Side-chain edits at the interface of a nanobody and a PIN domain nuclease

A protein surface that mixes hydrophobic side chains with acidic and basic ones poses a problem of balance: a binder must cover the nonpolar groups while leaving nearby polar groups with partners or access to water. Here that surface belongs to the PIN domain nuclease of a Bacteroidota toxin-antitoxin system, and the binder is a 112-residue nanobody. All structures are models, and all effects on binding are predicted from those models rather than measured.

Target sequence: MNLLLDTHIIIWFITNDDKLSKKIKDLIEDSKNKCFVSIASYWELSIKYTLGRLNLNSTIEEIFSIIEKSGFDILPITLNHIIQLSKLEHSHNDPFDRLMISQSIIEKLYMVSNDNYFPAYKIQLINK

Starting nanobody: EVQLVESGGGLVQAGGSLRLSCVASGIPVEKLAMAWYRQPPGNERDWVATIVRRRTKYADSVKGRFTVSRDNAKNTLYLQMNSLEPEDTATYYCWDFLRKIWGQGTLVTVSS

Residues are numbered sequentially along each chain, without an antibody numbering scheme. Edits are always in the nanobody. Each step is compared with the working design, the best so far, and its edits are dropped unless stated to be kept.

Step 1, Thr50Ile/Arg53Ser/Leu98Glu, is disfavored by the calculation. The variant has no reliable bound model, so only its former contacts can be read. In CDR2, Thr50 lies against target Lys69, while Arg53 packs on target Phe13 and Lys25, hydrogen-bonds to Asn16 and pairs with Glu29. In CDR3, Leu98 covers target Thr15. Serine probably cannot span the arginine's partners, and glutamate puts a charge at a packing site, but the effects cannot be separated.

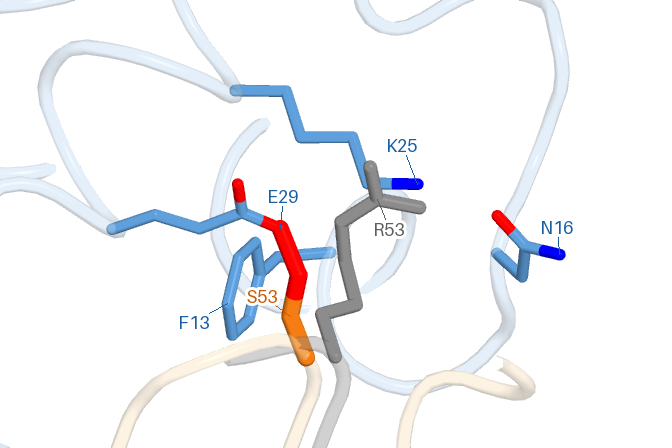
Arg53Ser near target Phe13, Asn16, Lys25 and Glu29, with the old side chain in gray, the new one in orange and target residues in blue. Dashes in these pictures mark polar contacts in a single prediction; the discussion ignores those that don't recur across predictions.

Step 2, Arg53Asn/Arg54Lys/Lys100Met, is predicted to stabilize the complex, and all three edits enter the working design. Arg53 had held its positive charge close to target Lys25. Asn53 instead hydrogen-bonds to that lysine and to the Phe13 backbone. Lys54 still packs on target Glu29 and adds a hydrogen bond through its own backbone. In CDR3, Met100 replaces a salt bridge to target Glu62 with packing on Glu62 and Ser58, and nearby Phe97 gains contacts with target Ile14 and Ser58. Relief of repulsion and better packing may together outweigh the salt bridges lost at positions 53 and 100.

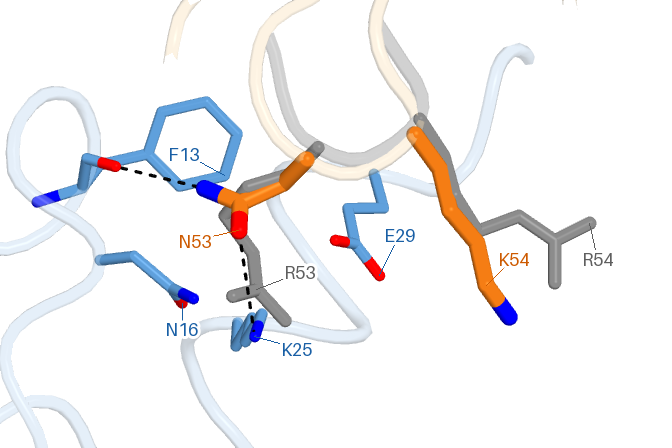
Arg53Asn/Arg54Lys near target Phe13, Asn16, Lys25 and Glu29.

In step 3, the calculation disfavors Phe97Ile. The phenylalanine packs across target Ile14, Ser58, Glu62, Ile63 and Ile66. Isoleucine keeps the backbone hydrogen bond to Ser58 but packs only on Ile66. Although neighboring Leu98 gains contacts with target Ser58 and Ile66, a short, branched side chain seems a poor substitute for the broad ring.

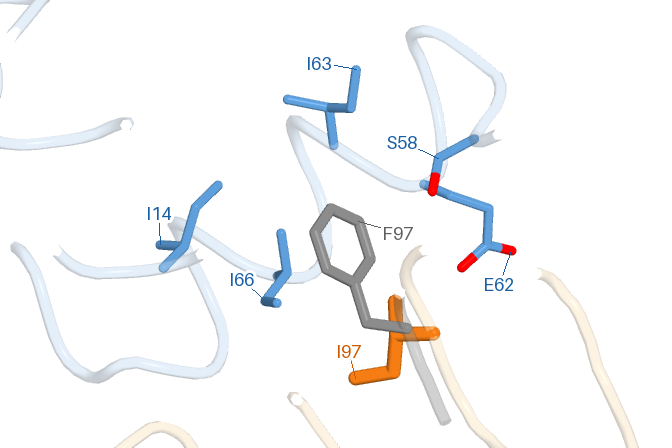
Phe97Ile with target Ile14, Ser58, Glu62, Ile63 and Ile66.

Step 4, Lys31Ser/Arg55Thr/Lys57Ser, is predicted to destabilize the complex severely. No dependable binding geometry emerges. Lys31 in CDR1 only grazes target Asn16 and Asp18, but the two CDR2 residues do more. Arg55 packs on target Phe13, Ile28 and Phe72 and hydrogen-bonds to the backbone of Ile28, Ser70 and Gly71. Lys57 lies on target Lys69 and bonds to the Glu68 backbone. Short hydroxyl side chains probably cannot reach these partners.

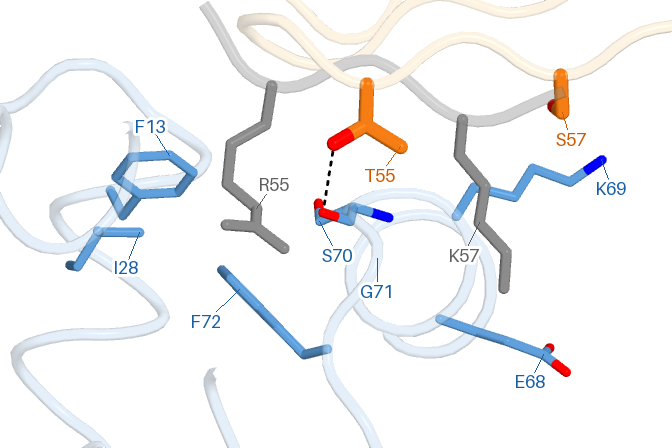
Arg55Thr/Lys57Ser near target Phe13, Ile28, Glu68, Lys69, Ser70, Gly71 and Phe72.

Lys54Arg/Phe97Tyr/Met100Gln, in step 5, leaves predicted stability essentially unchanged. Arg54 adds a salt bridge to target Glu29. Tyr97 retains the backbone bond to target Ser58 but packs only on Ile66, and Gln100 merely brushes Ser58, Thr59 and Glu62. An electrostatic gain may be offsetting a loss of packing.

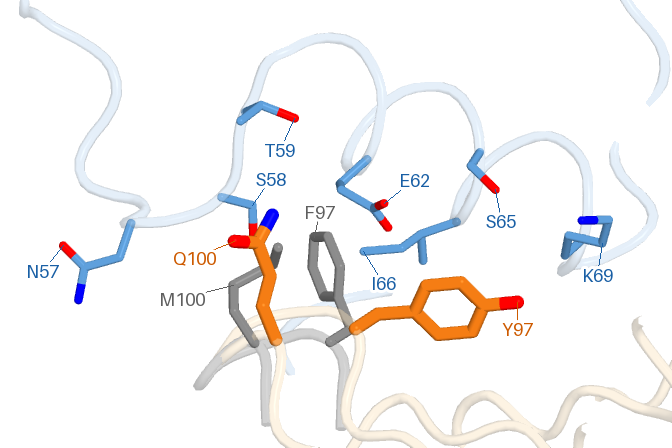
Phe97Tyr/Met100Gln near target Ser58, Thr59, Glu62, Ser65, Ile66 and Lys69.

The edits of step 6, Val52Ile/Arg55Tyr/Leu98Gln, are strongly disfavored by the calculation. The nanobody's placement becomes uncertain. Val52 in CDR2 sits among target Phe13, Ile14, Ile66 and Ser70, where an extra carbon might crowd it. Tyrosine cannot reproduce the several hydrogen-bond donors of Arg55, and glutamine makes the contact with target Thr15 more polar. Any of these could contribute.

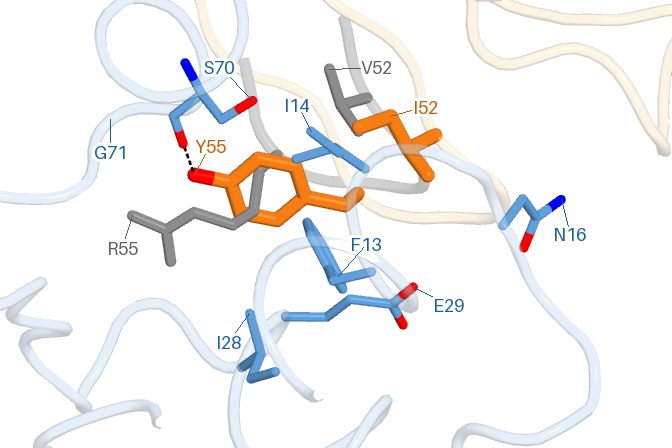
Arg55Tyr/Val52Ile near target Phe13, Ile14, Ile28, Ser70 and Gly71.

Step 7 makes the single edit Leu98Ser, which is predicted to destabilize the complex. Where leucine packs on target Thr15, serine makes only marginal contact with Thr15 and Asn57. This suggests that the leucine's nonpolar bulk is useful, even with a single packing partner.

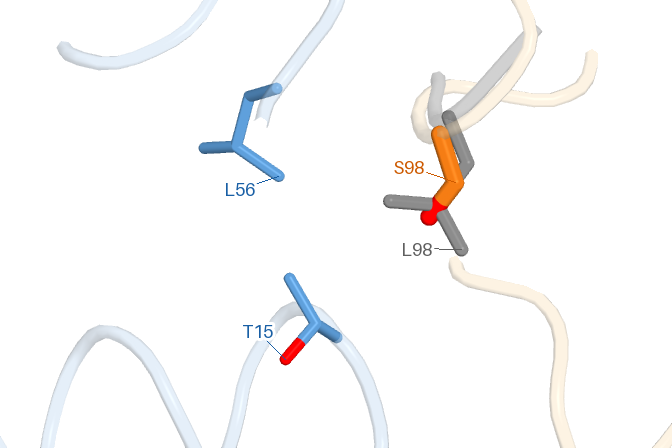
Leu98Ser beside target Thr15 and Leu56.

For Val52Ile/Arg55His/Leu98Met, step 8, the prediction is a large destabilization. The model does not settle on a trustworthy interface. Methionine preserves hydrophobic character at position 98, but histidine is probably too short to bridge the target backbone groups that Arg55 reaches. Because Ile52 again accompanies the loss of the arginine, their contributions remain entangled.

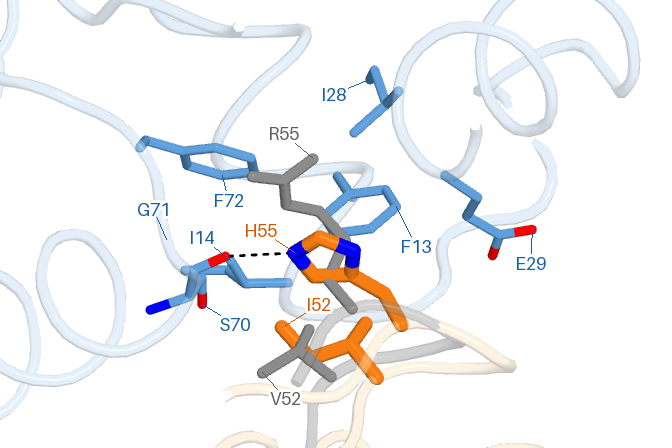
Arg55His/Val52Ile near target Phe13, Ile14, Ile28, Ser70, Gly71 and Phe72.

Thr50Leu, step 9, is disfavored by the calculation. Leucine packs on target Lys69 as threonine does, and the differences appear elsewhere. Nanobody Arg55 and Lys57 lose their hydrogen bonds to the target backbone at Gly71 and Glu68, respectively, and Phe97 leaves target Ile14. The larger side chain may shift the interface, at a cost that a new salt bridge from Lys31 to target Asp18 does not recover.

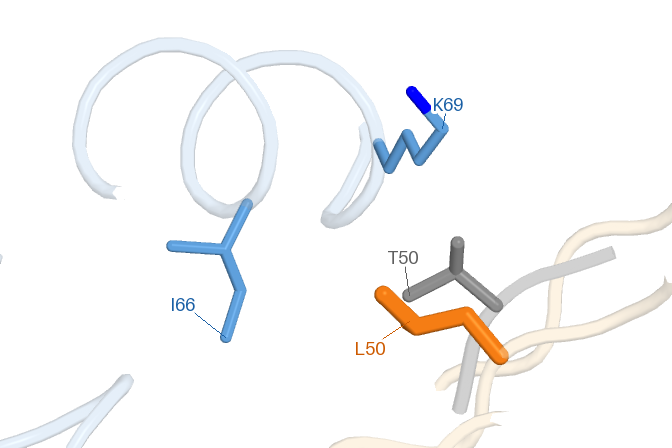
Thr50Leu beside target Ile66 and Lys69.

In step 10, Phe97Leu is predicted to destabilize the complex sharply. No credible bound arrangement replaces the one in which the ring spans target Ile14, Ile63 and Ile66. As with isoleucine, hydrophobicity alone appears insufficient, though the contacts do not explain why leucine fares worse.

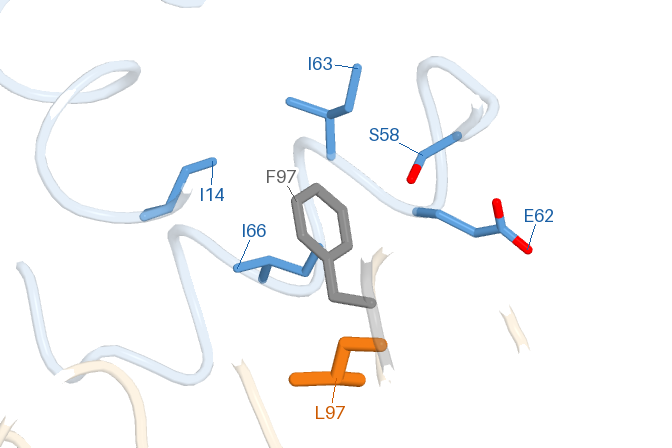
Phe97Leu with target Ile14, Ser58, Glu62, Ile63 and Ile66.

The calculation disfavors step 11, Arg55Lys/Phe97Tyr/Leu98Val. Lys55 keeps the positive charge and the packing on target Phe13, Ile28 and Phe72, but of three backbone partners it retains only Ile28. Tyr97 packs on target Ile66 alone, and Val98 leaves Thr15 while gaining a backbone bond to Ser58. Charge alone apparently does not reproduce the arginine's network, although reduced CDR3 packing may share responsibility.

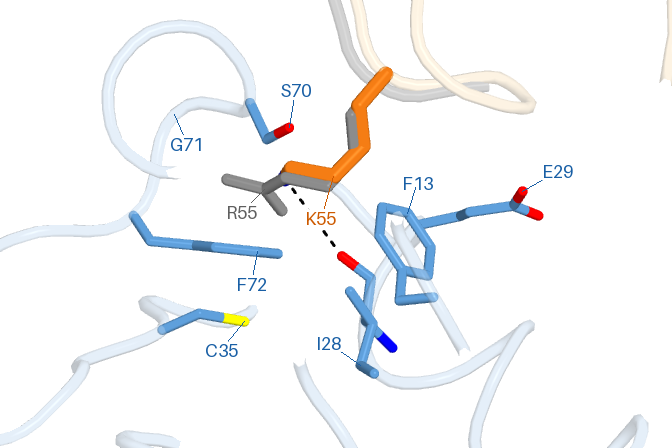
Arg55Lys near target Phe13, Ile28, Glu29, Ser70, Gly71 and Phe72.

Step 12, Glu30Ser, is favored by the calculation and is carried into the working design. This CDR1 position hydrogen-bonds to target Asn16 through its backbone both before and after. Around it, nanobody Lys31 gains a bond to the Asn16 backbone and Asn53 packs on Asn16. Farther away, nanobody Trp95 bonds to target Glu62, while Phe97 gives up packing on Ile14, Ser58 and Glu62. Removing a carboxylate from the loop facing target Asp18 may let it settle more comfortably, but the direct contact offers no explanation.

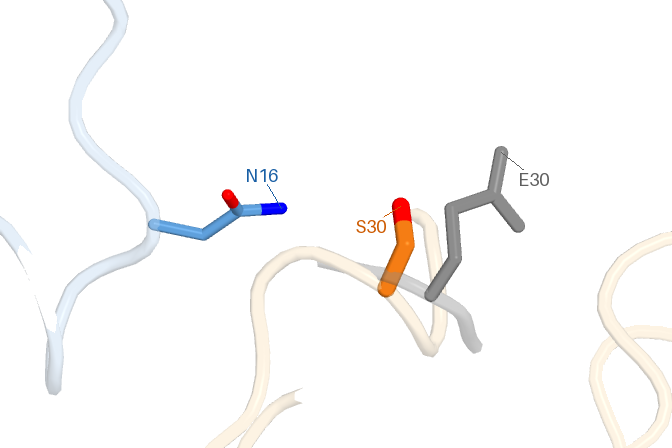
Glu30Ser beside target Asn16.

Step 13 combines Leu32Met/Met34Asn/Phe97Tyr and is predicted to stabilize the complex, so the working design takes all three edits. CDR1 positions 32 and 34 have no persistent target contact in either form. Phe97, by now resting on target Ser65, Ile66 and Lys69, gives way to a tyrosine that packs on Ile66 and keeps the backbone bond to Ser58. Nanobody Leu98 also gains Ile66, while Asn53 loses contact with target Glu29. These changes do not clearly account for the gain. An effect on loop shape is possible, and tyrosine cannot take the credit, having also appeared in neutral and disfavored combinations.

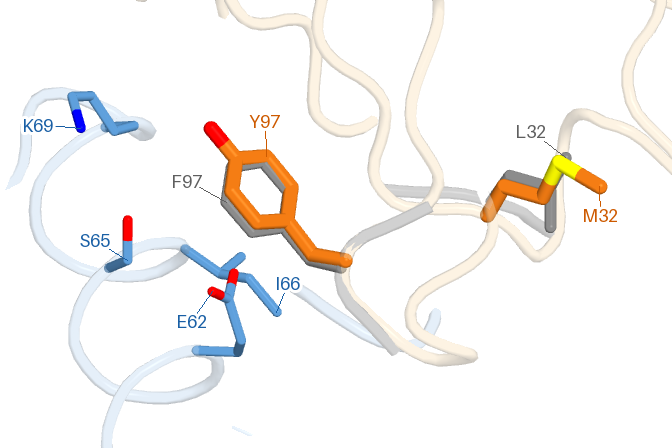
Phe97Tyr/Leu32Met, with target Glu62, Ser65, Ile66 and Lys69.

Leu98Gly, in step 14, is heavily disfavored by the calculation. The bound position can no longer be modelled with confidence. Glycine removes the side chain that now covers both target Thr15 and Ile66, and may also loosen CDR3. Together with the serine result, this points to a need for bulk here.

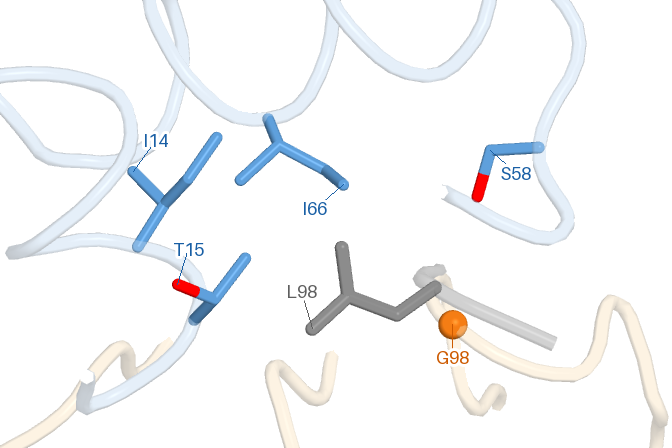
Leu98Gly near target Ile14, Thr15, Ser58 and Ile66.

With Lys57Leu, step 15, the calculation shows no clear preference, and the lysine stays. Both side chains pack on target Lys69. The contact probably depends on their hydrocarbon portions, with little need for a charge.

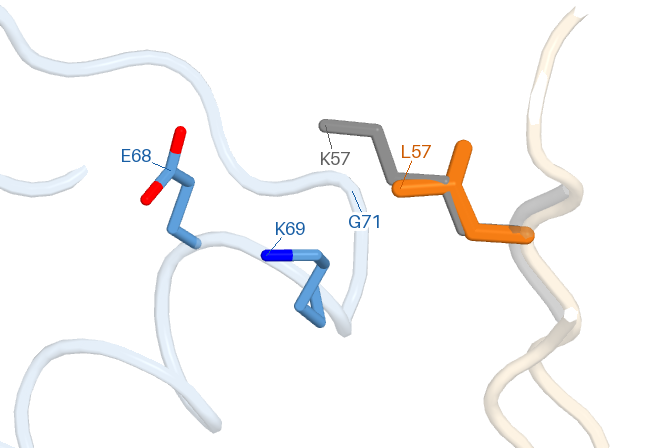
Lys57Leu beside target Glu68, Lys69 and Gly71.

Step 16, Ser30Gly/Ala33Thr/Arg55Met, is predicted to destabilize the complex greatly. Gly30 preserves the backbone bond to target Asn16. Thr33 in CDR1 keeps the alanine's packing on target Ile66 and adds a bond to the Ile14 backbone. Met55 packs on target Phe13 and Glu29 but loses Phe72 and all three backbone hydrogen bonds, and CDR3 sheds contacts with target Glu62 and Ile66. The missing guanidinium group is a likely cause, though it is not tested alone.

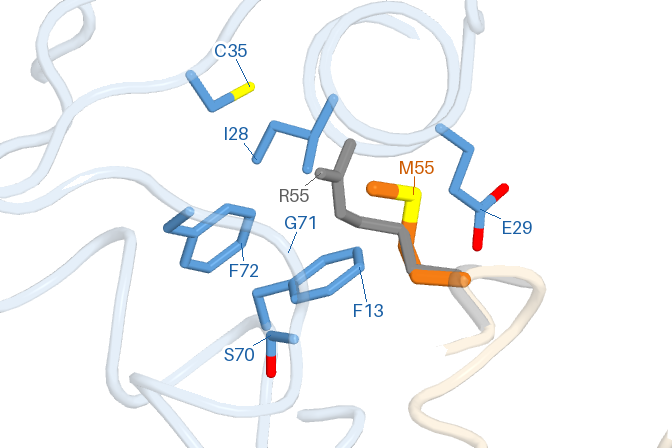
Arg55Met near target Phe13, Ile28, Glu29, Ser70, Gly71 and Phe72.

The best design overall is that of step 13, carrying Glu30Ser/Leu32Met/Met34Asn/Arg53Asn/Arg54Lys/Phe97Tyr/Lys100Met. The calculation favors it strongly over the starting nanobody, and its interface is modelled with confidence.

Final nanobody: EVQLVESGGGLVQAGGSLRLSCVASGIPVSKMANAWYRQPPGNERDWVATIVNKRTKYADSVKGRFTVSRDNAKNTLYLQMNSLEPEDTATYYCWDYLRMIWGQGTLVTVSS

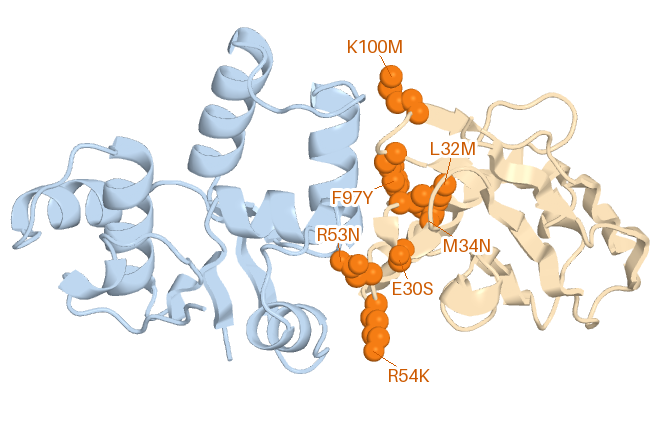
The final complex, with the target in pale blue, the nanobody in pale orange and side chains that differ from the start as orange spheres.

Against this target, the predictions favor arginine at nanobody position 55, lying on target Phe13 and Phe72 and bonding to the backbone of Ile28, Ser70 and Gly71. Every replacement occurs in a disfavored variant, though always with other edits. They also favor an aromatic ring at position 97 over target Ile66, and leucine at 98 covering Thr15 and Ile66. Compact residues suit positions 50 and 52, with firmer evidence for Thr50 than for Val52.

Around this core, the predictions favor serine over glutamate at position 30 and, as part of a joint change, neutral Asn53 beside target Lys25 and Met100 against Glu62. Position 57 accepts lysine or leucine. They argue against aliphatic residues at 97, very small ones at 98, added bulk at 50, and giving up the backbone hydrogen bonds made by Arg55.